# A nanobody interface around a loop asparagine

An asparagine in a loop near the N terminus lay at the centre of the site studied on 3-oxoacyl-[acyl-carrier-protein] reductase from *Sporosarcina newyorkensis*. A leucine sat beside it, and lysines and arginines lined much of the surrounding surface.

Target sequence: MSRLGKLLNKVAVVTGAAQGIGARISERLLEDGATVAMLDVNFDHLEQTANKLDPLGERVLALKCDVADQTDVKNTFSTIYEKLGKIDILINNAGITRDAFLPLVKCFVRRKDTYYDLLSE

Starting nanobody sequence: QVKLEESGGGSVQAGGSLRLSCAASGHTSRNRTMGWFRQVPGKEREGVARIMVNSNFIWYADSVRDRFTISQDNAKNTVYLQMNSLKLEDTAIYYCTLIADGDDDDDDDIEVWGQGTQVTVSS

The predicted pose of the binder on its target:
Amino acid sequence: MSRLGKLLNKVAVVTGAAQGIGARISERLLEDGATVAMLDVNFDHLEQTANKLDPLGERVLALKCDVADQTDVKNTFSTIYEKLGKIDILINNAGITRDAFLPLVKCFVRRKDTYYDLLSE
Amino acid sequence: QVKLEESGGGSVQAGGSLRLSCAASGHTSRNRTMGWFRQVPGKEREGVARIMVNSNFIWYADSVRDRFTISQDNAKNTVYLQMNSLKLEDTAIYYCTLIADGDDDDDDDIEVWGQGTQVTVSS
């Protein structure tokens, strides 16, 4: 549709986003036009990565989230939904299995075929 | 059915300013993105600026960053593009766009384009 990318009007969530594969996926989603919520337990590194990828603060919402803590996950996803209005794409790159994670968050994700679990085993 | 009413185009000398407006009417999802694309005849349309209305997240193409400002008036369902320091290469047809979620989770997004407004920058 546009040179800005195919993901205009899409909101993506990436767990484990502070570095490595999560950061690279976050960068690619931003290049394709998405708004990205970047989550990690290490907020200091997350904020550094978010500032490199989105120095004007236009497209990234960086949030500390421990995906092993069910309450933290639910609260974080509620915050994302409140601030961004939806979740279209979920990339689970943190060290929690799909079977433990997806039931906690599926009520927030609009389309189940947009859930990706990079650490699925 | 969503309709877009565009205004504010015209001719200006290089270095000048114009302000584009785009008012949306009809059903509007809270999860919508509005903005502008532009097209030079014979070339592909390119994005200029967008705003996610609910979150107020804003994006600009690198070619217009720091010169153009997008803003919104939610009470009027209207977005504005303030174009300053206009250059010859900004000459194009500017299309207001609205992308909104479909009514059901399985529906495709709603995509609406304005009729286009000519912006002409002369030396």

All structures and binding effects described here were computed, and are plausible estimates rather than measurements. Each variant was made from, and compared with, the best design so far, termed the template. Residues are numbered sequentially along each chain, not by an antibody scheme.

Initially, the binder's Thr33 and Ile99 met the central asparagine, target Asn9. CDR2 covered a patch around target Thr35 and Arg59, while the acidic CDR3 faced target Lys10, Lys86, Arg110 and Arg111.

## Contacts across the three CDRs

Phe57Lys + Asp101Thr in the binder was predicted to weaken binding. Phe57 in CDR2 had rested against target Thr35, Glu58, Arg59, Val60 and Leu84, and Asp101 in CDR3 had formed salt bridges with target Lys86 and Arg110. The variant could not be placed reliably, but adding positive charge and removing negative charge may each have suited this basic surface poorly.

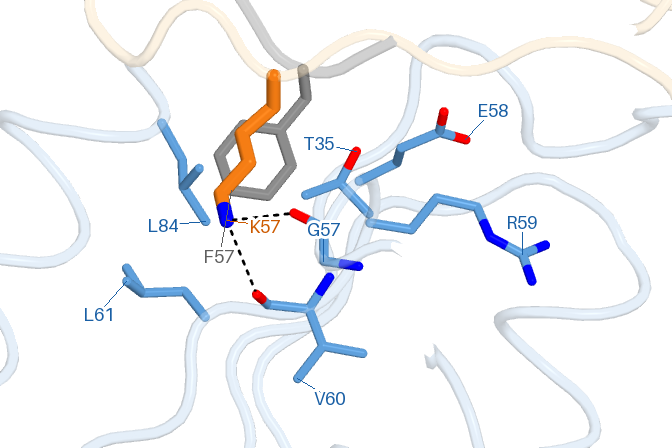
Phe57Lys beside target Thr35, Arg59 and Leu84, with the old side chain gray, the new one orange and target residues blue. Each close-up shows one of several predicted models, with close polar atoms joined by dashes; the text counts only contacts that most of the models share.

When Arg30Ser + Asn54Ile was evaluated, it was predicted to bind about as strongly as the template. Position 30 in CDR1 made no stable contact with either side chain. In CDR2, Asn54 had grazed target Leu84 and Gly85, and isoleucine settled against Gly85 without evident benefit. Neither mutation was retained.

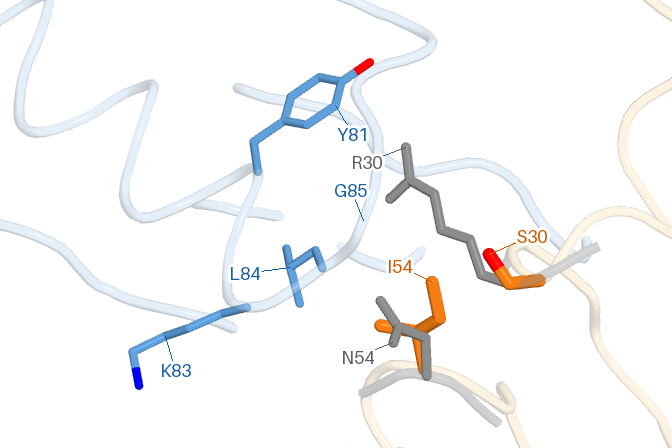
Asn54Ile and Arg30Ser, with target Lys83, Leu84 and Gly85.

The Thr28Ile + Arg32Tyr + Ile99Asn mutations left predicted affinity much the same and were not kept. In CDR1, position 28 stayed clear of the target and position 32 remained marginal. Ile99 in CDR3 had lain against target Leu8 and Asn9, whereas asparagine contacted only Asn9, adding a backbone hydrogen bond. The binder shifted, and its Asn31 and Arg50 lost their hydrogen bonds to the target backbone.

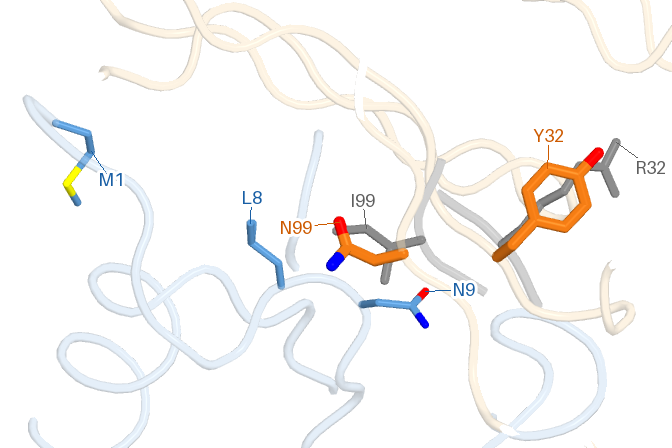
Ile99Asn and Arg32Tyr near target Leu8 and Asn9.

Arg50Phe + Asp109Thr appeared to impair modelled binding. Arg50 in CDR2 had touched target Leu8 and hydrogen-bonded to the backbone of target Gly33, while Asp109 in CDR3 had paired with target Lys10. No dependable pose emerged, and the loss of either polar interaction could have been responsible.

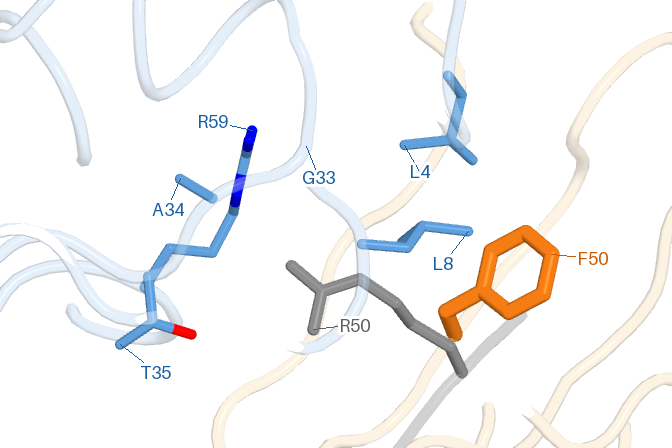
Arg50Phe with target Leu8, Gly33 and Arg59.

Asn31Val + Arg32Lys + Asp108Gly weakened predicted binding and left the binder's placement uncertain. Asn31 in CDR1 had hydrogen-bonded to the backbone of target Gly85, which a valine side chain cannot do. The binder's Arg32 and Asp108 had only brushed the target, although their mutations may also have contributed.

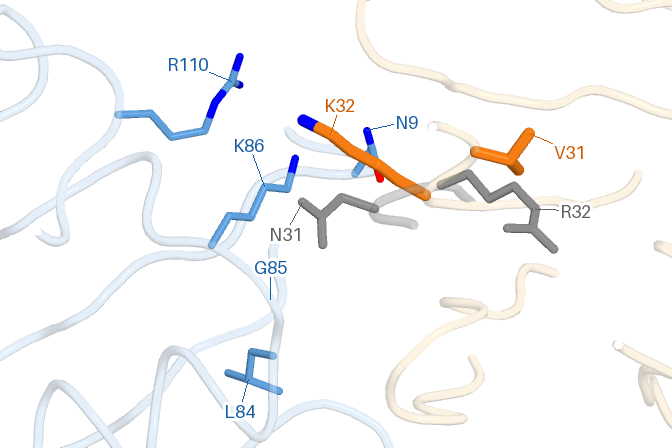
Asn31Val and Arg32Lys laid onto the template's pose, near target Asn9, Gly85 and Lys86.

## CDR2 and the patch around target Arg59

On evaluation, Arg50Asp + Phe57Trp was predicted to bind more strongly, and it became the template. Asp50 exchanged the arginine's contacts for a salt bridge with target Arg59. Trp57 lay against target Thr35, Glu58, Leu61 and Leu84 and hydrogen-bonded to the Glu58 backbone. The binder's Tyr60 also gained a backbone hydrogen bond to that glutamate, while its Asn31 lost the bond to target Gly85. Better charge pairing was a plausible explanation, but the mutations were not separated.

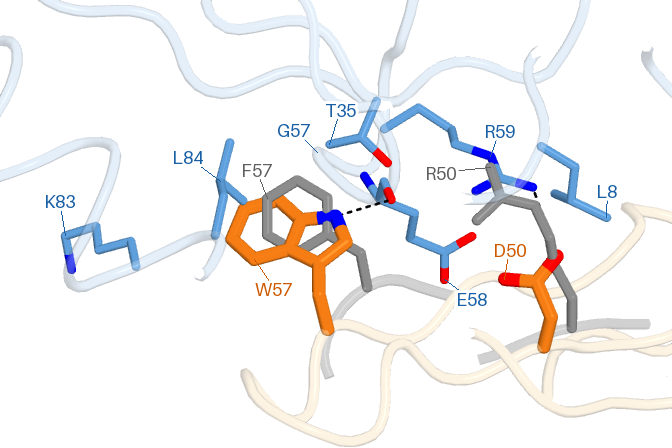
Phe57Trp and Arg50Asp with target Thr35, Glu58 and Arg59.

The Trp57Met mutation boosted predicted affinity and was carried forward. Methionine contacted target Thr35, Arg59 and Leu84, and the binder's Met52 moved from target Val11 back to Thr35. The hydrogen bonds from binder positions 57 and 60 to target Glu58 disappeared, suggesting that the fit of a flexible, nonpolar side chain mattered more than those bonds.

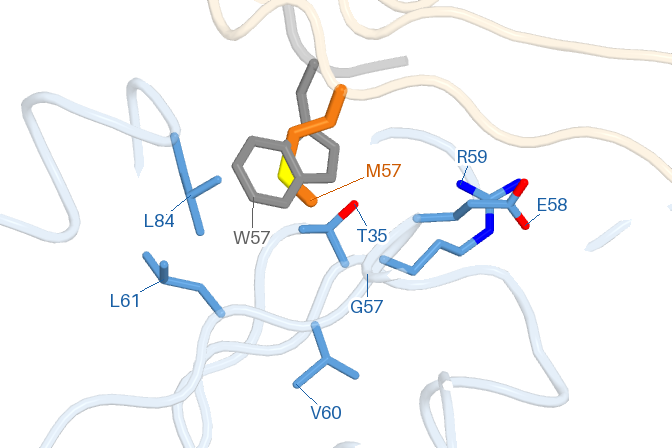
Trp57Met among target Thr35, Glu58, Arg59 and Leu84.

## Target Asn9 and its basic surroundings

Arg32Trp + Ile58Met + Asp105Glu appeared to have little effect on computed binding, so the template stood. Binder positions 32 and 58 remained peripheral. Asp105 in CDR3 had formed a salt bridge with target Arg110, whereas the longer glutamate lay along Arg110 and Arg111 and hydrogen-bonded to the backbone of target Lys112. The binder's Asp101 lost its hydrogen bond to target Asn9.

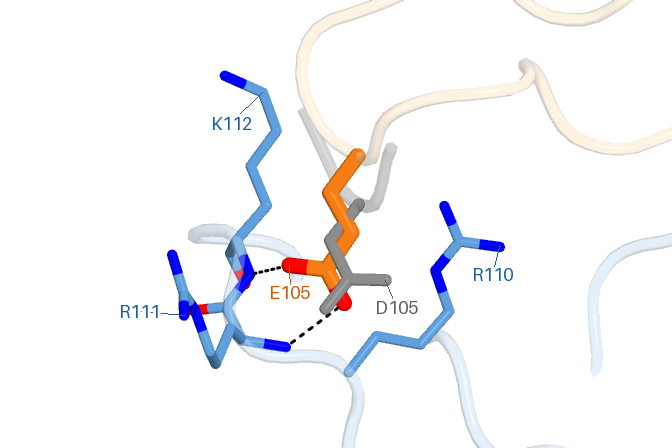
Asp105Glu beside target Arg110, Arg111 and Lys112.

Asn31Asp + Asp101Ser + Gly102Pro in the binder was predicted to weaken binding greatly. Ser101 offered hydrogen bonds in place of the salt bridges to target Lys86 and Arg110, and Pro102 added a backbone bond to the latter. Asp31 took over the bridges but lost its backbone bond to target Asn9 and, like Asp101 before it, lay near the like charge of target Asp88. Both CDR2 methionines left target Thr35. Moving the charge between loops apparently failed to preserve the wider fit, though proline may also have constrained CDR3.

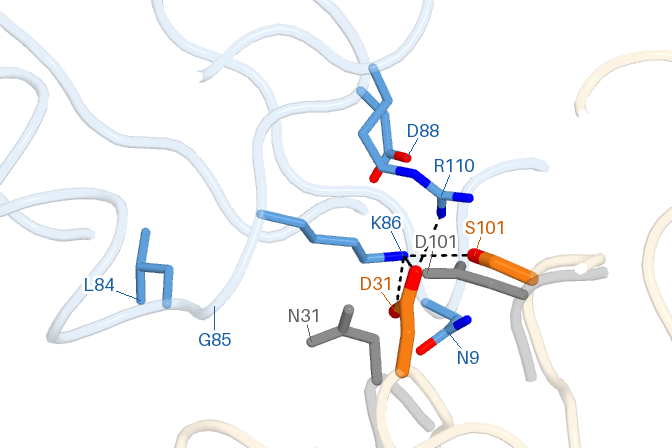
Asp101Ser and Asn31Asp with target Lys86, Asp88 and Arg110.

Arg32Trp + Met52Arg + Ile58Met was evaluated next and, being predicted to bind more strongly, became the template. Trp32 and Met58 scarcely reached the target. Where Met52 had simply rested on target Thr35, arginine hydrogen-bonded to both that residue and the backbone of target Asn9, despite the nearby positive charge of target Lys86. The binder's Asn31 regained its bond to target Gly85, while its Ser55 and Met57 drew away from target Leu84. The new direct contacts centred on Arg52, although that mutation was never tested alone.

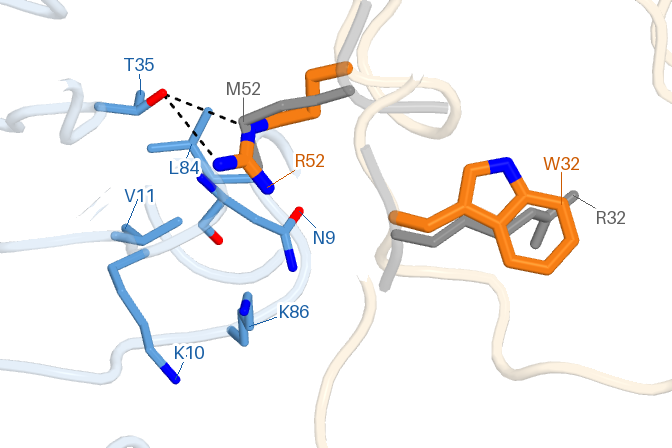
Met52Arg and Arg32Trp with target Asn9, Thr35 and Lys86.

The Ser55Leu + Ile99Val + Ala100Gly mutations compromised predicted affinity. Leu55 in CDR2 reached target Leu84 more fully than serine had, Val99 kept the isoleucine's contacts, and position 100 stayed marginal. However, the binder lost the Asn31 bond to target Gly85, the framework Phe37 contact with target Leu8, and the Met57 contact with target Thr35, suggesting a general loosening.

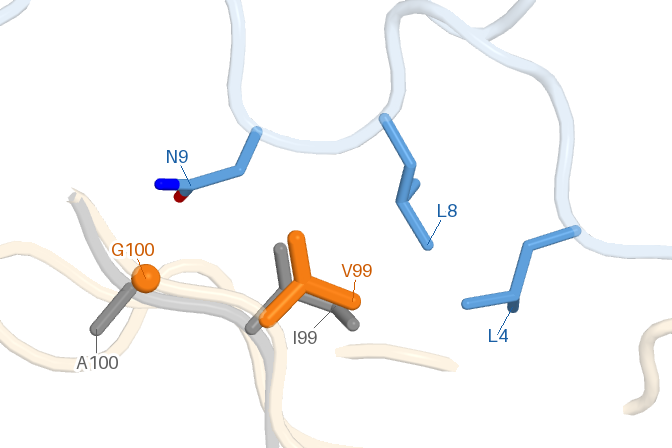
Ile99Val and Ala100Gly near target Leu4, Leu8 and Asn9.

Asn31Arg + Arg52Asn + Thr97Ile appeared to impair modelled binding severely. Arg31 traded hydrogen bonds with target Asn9 and Gly85 for one with target Tyr81. Asn52, presumably too short, gave up the arginine's bonds to target Asn9 and Thr35, and binder position 97 remained out of contact. CDR3 gained hydrogen bonds, but these apparently did not compensate, and the binder's Phe37 again left target Leu8.

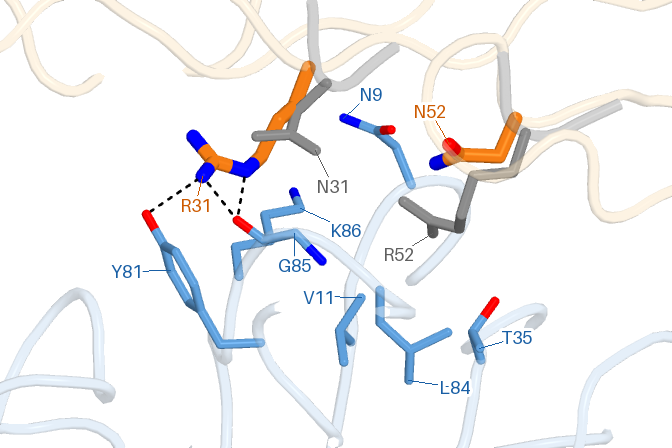
Asn31Arg and Arg52Asn with target Asn9, Thr35, Tyr81 and Gly85.

## CDR3 from target Arg111 to Leu8

Trp32Tyr + Met58His + Asp105Trp weakened predicted binding. Binder positions 32 and 58 again made only glancing contact. Asp105 had merely skirted target Arg110 and Arg111 in this template, whereas tryptophan leaned on target Lys112. The binder's Asp101 lost its salt bridge with target Arg110, possibly because the bulky ring displaced the loop.

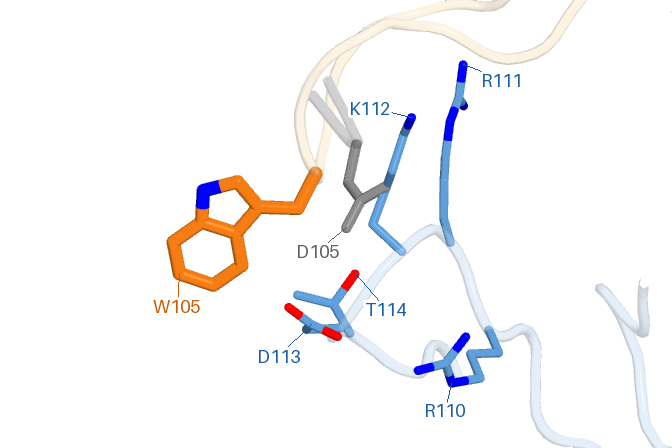
Asp105Trp with target Arg110, Arg111 and Lys112.

Evaluated alone, Asp105Glu was predicted to bind about as strongly as the template and was not adopted. Both acids hardly engaged target Arg110 and Arg111, so the extra length presumably had little to act on.

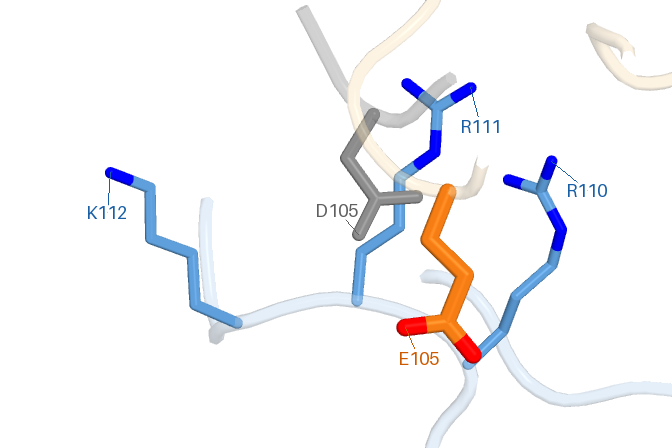
Asp105Glu near target Arg110, Arg111 and Lys112.

The Ile99Val + Asp105Glu mutations spared predicted affinity without improving it, leaving the template unchanged. Val99 stayed against target Leu8 and Asn9 and added a backbone hydrogen bond to the latter. Glu105 formed a salt bridge with target Arg111 and a backbone bond with target Lys112. Tolerance of valine here suggested that the earlier loss involved Ser55Leu or Ala100Gly.

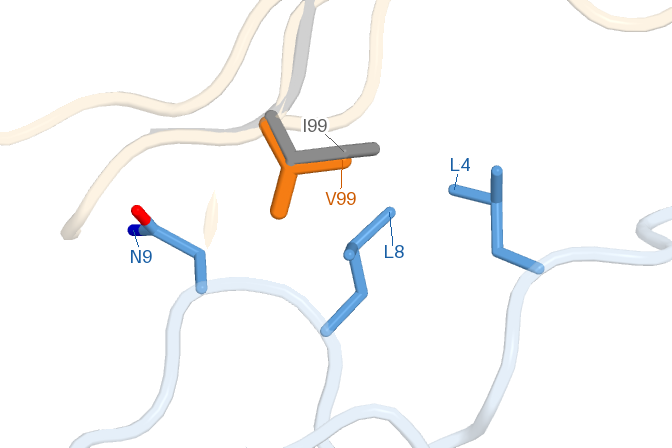
Ile99Val beside target Leu4, Leu8 and Asn9.

Ile99Glu appeared to impair computed binding sharply. Isoleucine had covered target Leu8 and Asn9, and no credible pose was found with glutamate. Since valine and neutral asparagine had each been tolerated in combinations, the likely cost was burying a charge beside the target's leucine.

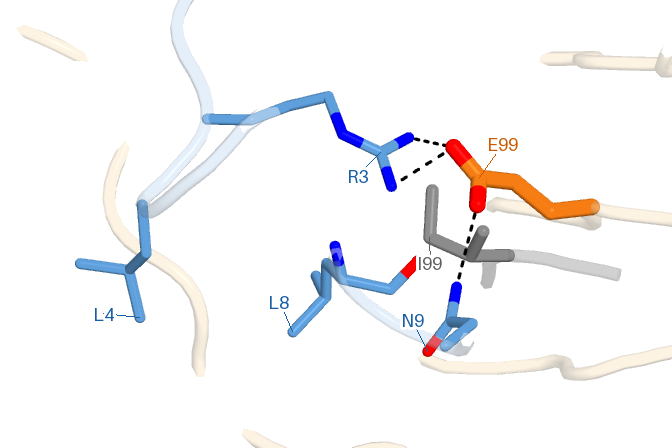
Ile99Glu with target Arg3, Leu4, Leu8 and Asn9.

## The interface as a whole

The best design carried Arg32Trp + Arg50Asp + Met52Arg + Phe57Met + Ile58Met. It was predicted to bind far better than the starting nanobody, and its interface was modelled with moderate confidence.

Final sequence: QVKLEESGGGSVQAGGSLRLSCAASGHTSRNWTMGWFRQVPGKEREGVADIRVNSNMMWYADSVRDRFTISQDNAKNTVYLQMNSLKLEDTAIYYCTLIADGDDDDDDDIEVWGQGTQVTVSS

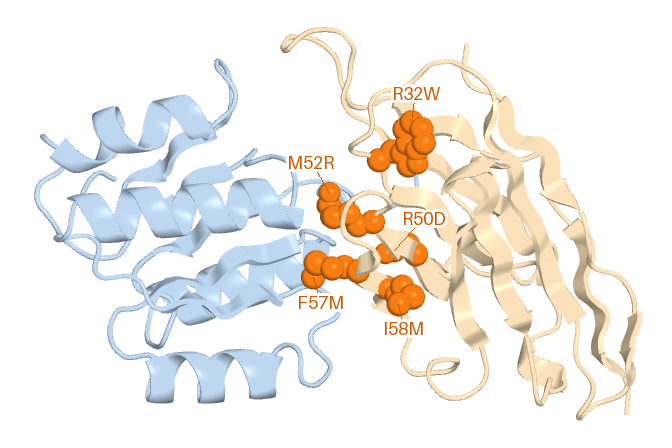
The final complex, with the target pale blue, the binder pale orange and side chains that differ from the start as orange spheres.

The predictions favored a binder that surrounded target Asn9 with hydrogen bonds, here from its Asn31, Thr33 and Arg52, and covered target Leu8 with Phe37 and an uncharged residue such as isoleucine or valine at position 99. In CDR2, methionine was preferred to tryptophan at position 57, against target Thr35 and Arg59. Acidic side chains matched the basic surroundings: Asp50 with target Arg59, Asp101 with target Lys86 and Arg110, and Asp109 with target Lys10. Binder positions 30, 32 and 58 made little contact, and position 105 accepted either acid.

The clearest change to avoid was glutamate at binder position 99. Variants that replaced the binder's Asn31, Arg52, Asp101 or Asp109, or introduced Lys57 or Trp105, were also predicted to bind more weakly, although each of these changes was seen only alongside other mutations.